Researcher: The target is an ABM domain-containing protein from the Asgard group.

Target sequence: MDSCKKDNSFVVMLKWDTMEEAHDKIKQKCILIQNVGNLLEKYQFGKTIVSYYRTGKLLLTEVDHIESILSKLFS

Starting antibody Fv, with heavy (HC) and light (LC) chains each numbered sequentially: VH: QVQLQQSGSELVRPGASVKLSCKASGYTFTDYNYHWVKQRPGQGLEWIGTISLLADYAYYDEKFKNKATLTVDTSSSTAFMQLSSLTSEDSAVYFCTRNDLPYSNRQPFAYWGQGTLVTVSA VL: QAVVTQESALTTSPGETVTLTCRSSTGAVTTSNYANWVQEKPDHFFTGLIGDTNKRFPGVPARFSGSLIGHKAALTITGAQTEDESVYFCALQFKTSWVFGGGTKLTVL

Co-folded model of the target and the binder:
Amino acid sequence: MDSCKKDNSFVVMLKWDTMEEAHDKIKQKCILIQNVGNLLEKYQFGKTIVSYYRTGKLLLTEVDHIESILSKLFS
Amino acid sequence: QVQLQQSGSELVRPGASVKLSCKASGYTFTDYNYHWVKQRPGQGLEWIGTISLLADYAYYDEKFKNKATLTVDTSSSTAFMQLSSLTSEDSAVYFCTRNDLPYSNRQPFAYWGQGTLVTVSA
Amino acid sequence: QAVVTQESALTTSPGETVTLTCRSSTGAVTTSNYANWVQEKPDHFFTGLIGDTNKRFPGVPARFSGSLIGHKAALTITGAQTEDESVYFCALQFKTSWVFGGGTKLTVL
């Protein structure tokens, strides 16, 4: 069982009209560490792992402060 | 004009520590990442690590994670690398570099400092 | 541990096209390895040439180009000049780590 409280995990749902821009910013600012076909890309951003799903779902794990991370990635 | 001005050469004893500096000018220091590269005499290049100001985090090659510590001082626009527990294997020229595009991790070796010679004498 | 391999030496002549290659021990080099190319001139004078596989850095002459050829990263110099005589390094990213090749000494005669 994955303990989200221990990892400070967050789910973010991207709107389809912002998905391409968000994906480009993640590719620019994060380091690709795993690619699972056309389904899932995992990135590292400091200690945080950013999982980008083809559906527009982001899973962020090991997050200290979600608003700070989102601002750094997307502003 | 992008410039990375590194600190002067160091002659140090085994077991000591040294802190190398890389002073940036000509651009906004905090928009970029800073990278450190080792070249031993007559040898190739080794990436030591990268400090990301955006992520507030340092990435290290496994070989160097217990040897090098990367920090920055944003008020002086300076990146630092401390090398600890020095041995003759640490005698080398050390370079700092900057990536090309703001906040990007894909072009770490665009701009180079002049290098700092570290000599560890028995 | 990935090993990145380059030709140890190549010779060309002024005006000729020469291609340097960069191979990975882990498999084919792709755009996800973000190949970088660096030039070393005498007395440890380093200049970045190309990053992200094929993007020339500002101020780099147009005769330098980056690409992927035959599962390797490649640096092509179209119309080599005598001042291009240098050592050239590639670097590839594997997860969070960067690995340099051993360097290619290019001689222009």

Modeller: All structures and binding outcomes here are computed predictions, and none has been measured.

Researcher: What would you expect HC S104G to do to binding strength?

Modeller: Probably nothing, so the starting design remains the running best. In CDR-H3, HC Ser104 only grazes target Gln28, as does glycine. HC Arg106 loses its hydrogen bond to the backbone of target Lys27, at no apparent cost.

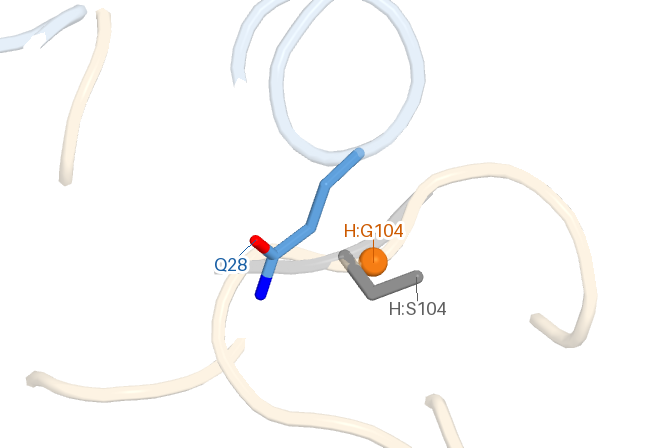
HC S104G beside target Gln28, with the old side chain gray, the new one orange and the target blue. In every panel, a dashed line is a polar contact in that particular model; only those that persist from model to model count as bonds in the text.

Researcher: Is HC Y59W likely to hurt the interaction?

Modeller: Yes, it likely hurts badly, and is dropped. HC Tyr59 in CDR-H2 rests against target Ile31, Gln44 and Gly46, and hydrogen-bonds to that glycine's backbone. The variant has no reliable predicted placement. Tryptophan is bulkier and lacks the hydroxyl, so it may spoil both fit and bonding.

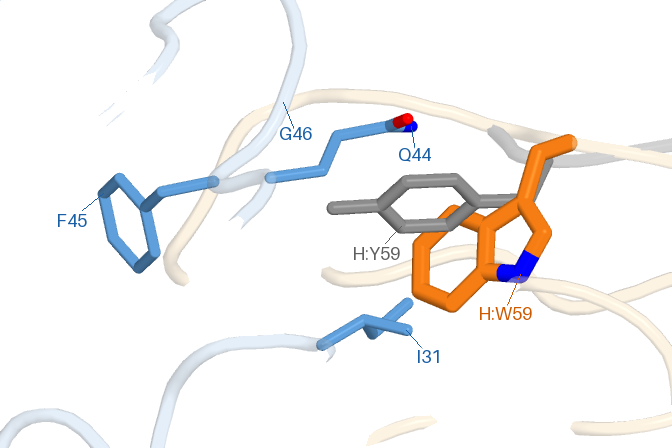
HC Y59W with target Ile31, Gln44, Phe45 and Gly46.

Researcher: Is HC N105Q likely to gain or lose affinity?

Modeller: Likely neither, so asparagine stays. HC Asn105 in CDR-H3 hydrogen-bonds to the backbone of target Lys29 and touches target Ile31. The longer glutamine lies against target Cys30 and Ile31, with a backbone-to-backbone bond to target Gln28. It looks like an even trade.

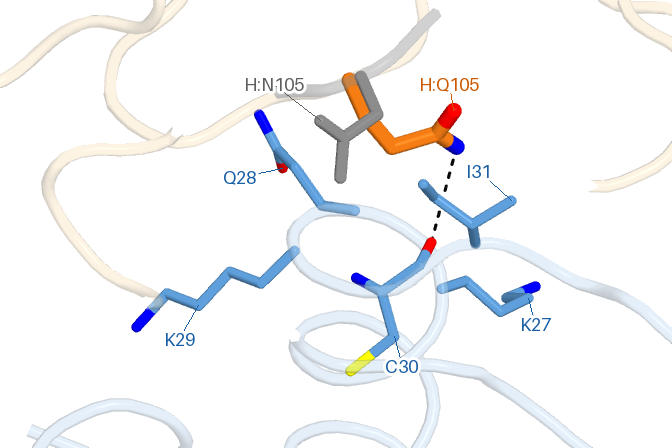
HC N105Q along target Lys27 through Ile31.

Researcher: Would a variant with HC L54V and HC Y59M lose grip?

Modeller: Yes, its predicted grip loosens greatly, and neither edit is kept. HC Leu54 in CDR-H2 nestles against target Lys29, Phe45 and Lys72, with a backbone hydrogen bond to the last. The variant cannot be placed with confidence. Valine has less reach, and methionine lacks tyrosine's ring and hydroxyl, so either could be responsible.

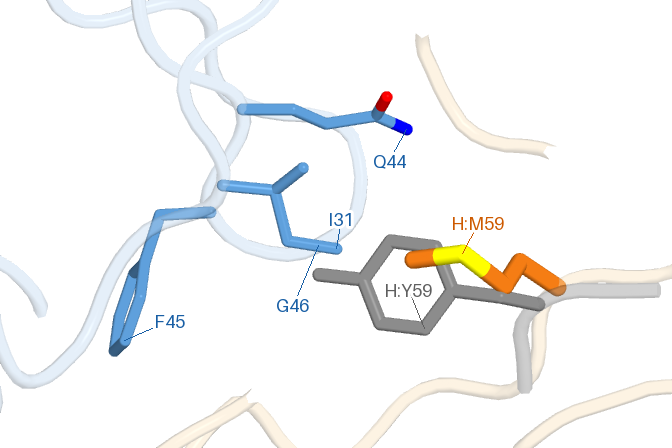
HC Y59M with target Ile31, Gln44, Phe45 and Gly46.

Researcher: I only have budget for variants that improve binding. Does HC Y59S qualify?

Modeller: It doesn't; predicted binding falls sharply, so tyrosine stays. No dependable bound arrangement emerges. Serine has a hydroxyl, but is probably too short to reach the backbone of target Gly46 or cover the surface beneath the ring.

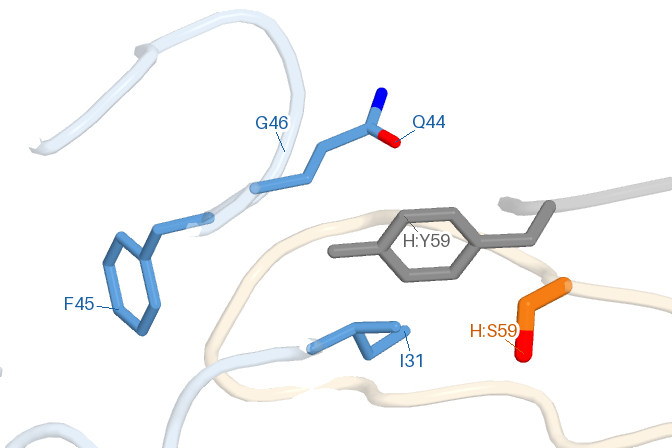
HC Y59S with target Ile31, Gln44, Phe45 and Gly46.

Researcher: Does the LC S32D variant bind more tightly or more loosely than the running best?

Modeller: More tightly, by prediction, and it becomes the running best. LC Ser32 in CDR-L1 only brushes target Leu32. Aspartate settles against that leucine and hydrogen-bonds to target Asn35. Its longer side chain plausibly brings a good acceptor within reach of the amide.

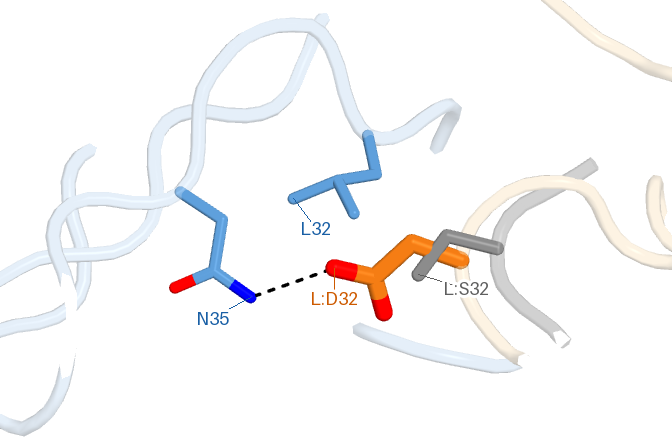
LC S32D with target Leu32 and Asn35.

Researcher: What would you expect from HC Y57P together with HC S104G?

Modeller: Probably much weaker binding, so both are set aside. HC Tyr57 in CDR-H2 lies against target Gly46 and Lys47, while HC Ser104 skims target Gln28. The variant's placement is uncertain. Since the glycine edit alone is neutral in the starting design, I suspect proline, which removes the aromatic ring and constrains the backbone.

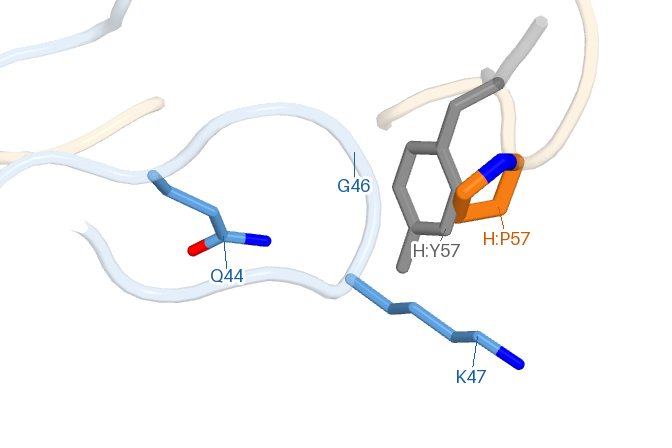
HC Y57P, overlaid on the earlier design's pose, with target Gln44, Gly46 and Lys47.

Researcher: With LC Asp32 in place, is HC N105Q likely to hurt?

Modeller: No, the interaction probably stays the same, and so does the running best. Glutamine again exchanges the bond to target Lys29 for a main-chain bond with target Gln28, keeping target Ile31 and adding Cys30. The LC edit doesn't appear to alter that trade.

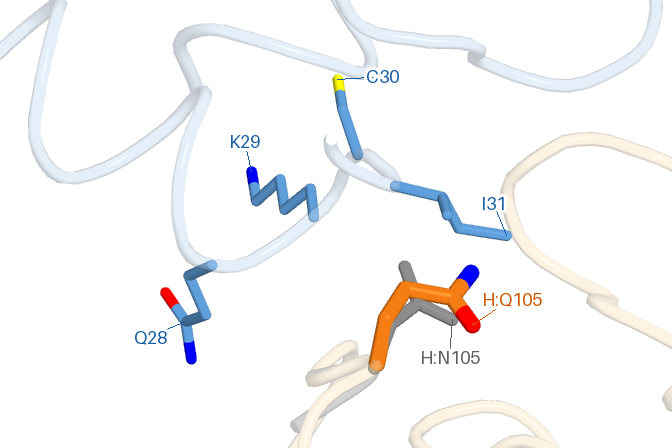
HC N105Q with target Gln28, Lys29, Cys30 and Ile31.

Researcher: Assess whether HC L101I plus LC D32E gains or loses affinity.

Modeller: Affinity probably holds, and neither is carried forward. In CDR-H3, HC residue 101 scarcely reaches target Gln28 as leucine or isoleucine. LC Glu32 preserves aspartate's contact with target Leu32 and hydrogen bond to target Asn35, suggesting that either carboxylate can serve.

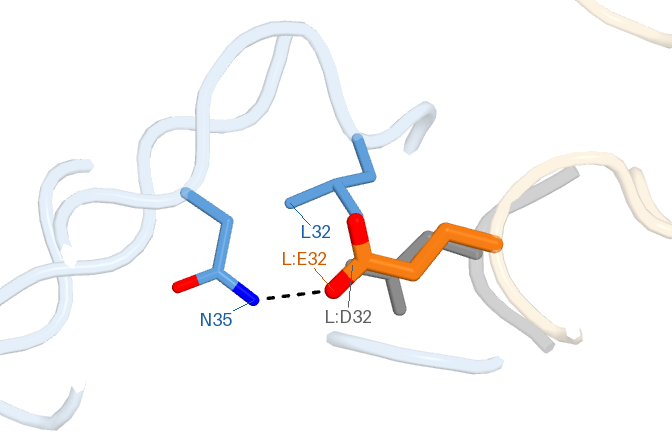
LC D32E with target Leu32 and Asn35.

Researcher: If HC N105L were made, would it lose grip?

Modeller: No, its modelled grip is about the same, so asparagine remains. Leucine gives up the hydrogen bond to target Lys29 but lies along target Lys29, Cys30 and Ile31, bonding backbone to backbone with target Gln28. HC Arg106 also gains contact with that glutamine. Extra packing may offset the lost amide.

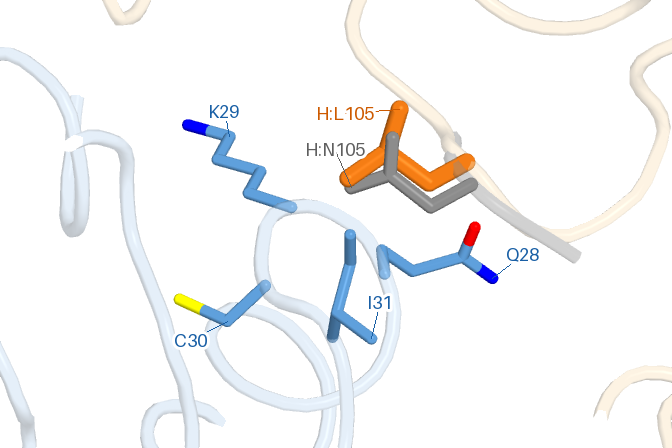
HC N105L with target Gln28, Lys29, Cys30 and Ile31.

Researcher: Does HC Y59W with HC R106N qualify for my budget?

Modeller: It doesn't; computed binding drops steeply, and both are discarded. Tryptophan keeps only target Ile31, losing target Gln44 and Gly46 along with the hydrogen bond. In CDR-H3, HC Arg106 leans on target Lys27, whereas the shorter asparagine merely skims it and target Gln28. LC Lys95 also loses target Ile33. Given its earlier effect alone, tryptophan could explain the drop.

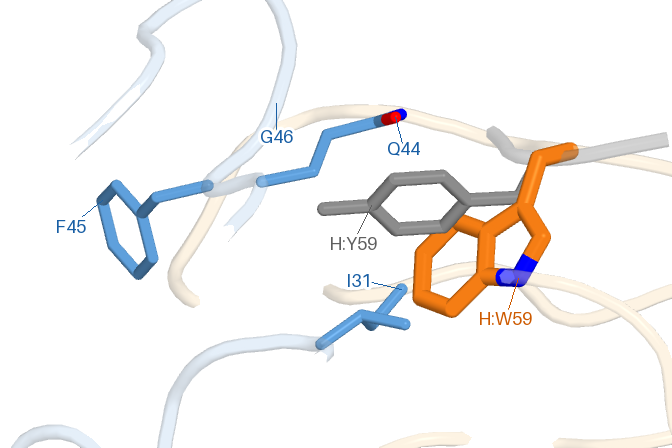
HC Y59W with target Ile31, Gln44, Phe45 and Gly46.

Researcher: Do HC Y57R and HC R106T together make binding tighter or looser?

Modeller: Far looser, the prediction says, so the running best stands. The edits replace the ring against target Gly46 and Lys47 and shorten the side chain against target Lys27. Arginine near target Lys47 might be repelled, but there is no trustworthy structure to show it, and this step doesn't separate the edits.

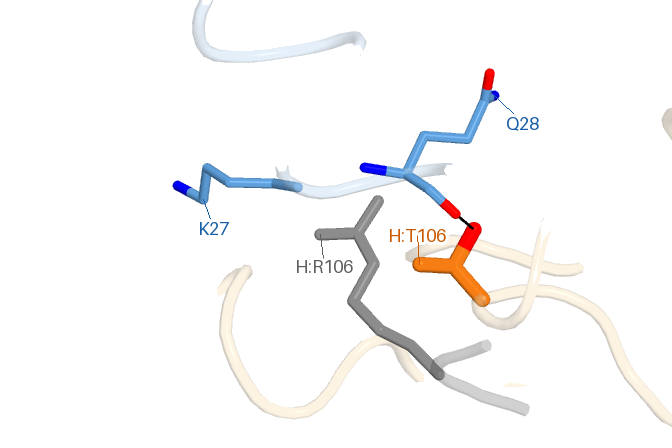
HC R106T with target Lys27 and Gln28.

Researcher: What should HC S52D with LC T96V do to binding?

Modeller: Probably strengthen it, and both join the running best. HC Ser52 in CDR-H2 has no consistent target contact, while aspartate just reaches target Lys29, possibly adding charge attraction. In CDR-L3, LC Thr96 touches target Ile31 and Gln44. Valine keeps only the isoleucine, which may suit its nonpolar surface. Either edit, or both, could supply the gain.

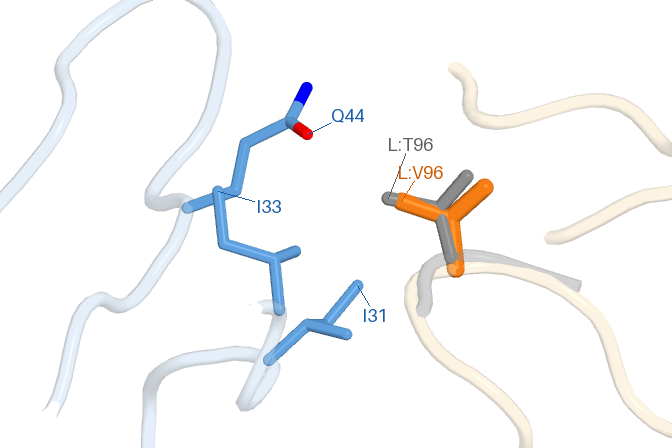
LC T96V with target Ile31, Ile33 and Gln44.

Researcher: Is HC L101I on its own likely to hurt?

Modeller: No, the interaction is probably unchanged, and leucine stays. HC Leu101 now has no persistent target contact, and isoleucine only grazes target Gln28. Moving a branch at the interface's edge seems to matter little.

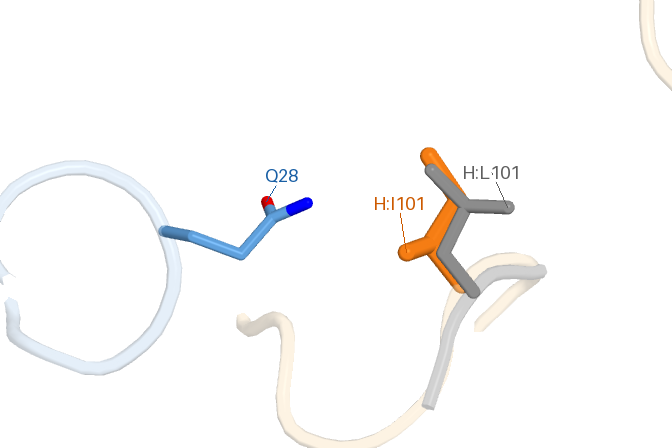
HC L101I with target Gln28.

Researcher: Is LC Y34S likely to gain or lose affinity?

Modeller: Likely to gain, making it the running best. LC Tyr34 in CDR-L1 lightly brushes target Lys27 and Leu32, and serine makes no lasting contact. However, HC Ser104, HC Gln107 and LC Asp52 gain hydrogen bonds to target Gln28, while HC Pro102 loses its backbone bond to it. Removing the bulky ring may let that glutamine settle among polar partners.

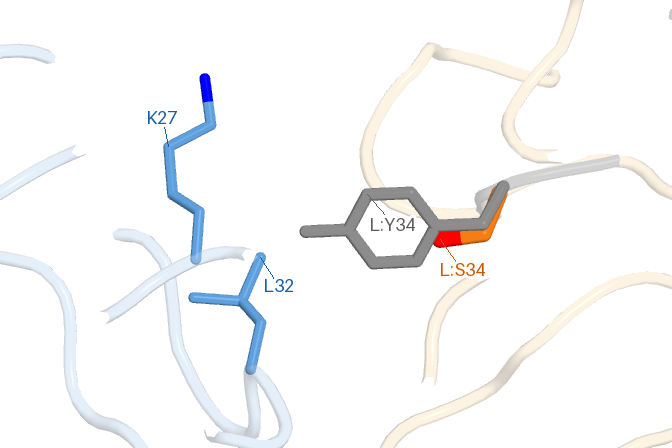
LC Y34S with target Lys27 and Leu32.

Researcher: Which design is best overall?

Modeller: The one carrying HC S52D with LC S32D, Y34S and T96V. It is predicted to bind far better than the start, with a confidently modelled interface.

Final sequence: VH: QVQLQQSGSELVRPGASVKLSCKASGYTFTDYNYHWVKQRPGQGLEWIGTIDLLADYAYYDEKFKNKATLTVDTSSSTAFMQLSSLTSEDSAVYFCTRNDLPYSNRQPFAYWGQGTLVTVSA VL: QAVVTQESALTTSPGETVTLTCRSSTGAVTTDNSANWVQEKPDHFFTGLIGDTNKRFPGVPARFSGSLIGHKAALTITGAQTEDESVYFCALQFKVSWVFGGGTKLTVL

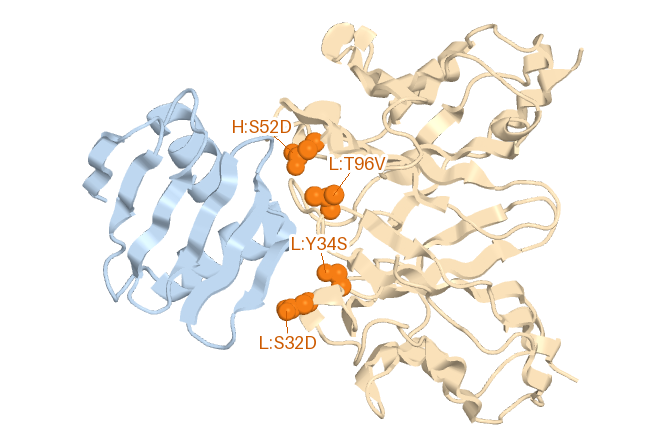
The final complex, with the target pale blue, the binder pale orange and side chains that differ from the start as orange spheres.

Researcher: What does this target want from a binder?

Modeller: The predictions favor tyrosine at HC 59, covering target Ile31 and Gln44 and bonding to the backbone of target Gly46. They also favor keeping nonpolar HC Leu54 against target Phe45 and aromatic HC Tyr57 against target Lys47, though that evidence comes from paired edits.

They favor a carboxylate at LC 32 for target Asn35, and a small residue at LC 34, with polar HC Ser104, HC Gln107 and LC Asp52 around target Gln28. Acidic HC Asp52 near target Lys29 and nonpolar LC Val96 on target Ile31 are favored as a pair. HC 105 accepts asparagine, glutamine or leucine, and HC 101 leucine or isoleucine.

The predictions argue against tryptophan or serine at HC 59. Methionine there, valine at HC 54, proline or arginine at HC 57, and shortening HC Arg106 all warrant caution, although none is assessed alone.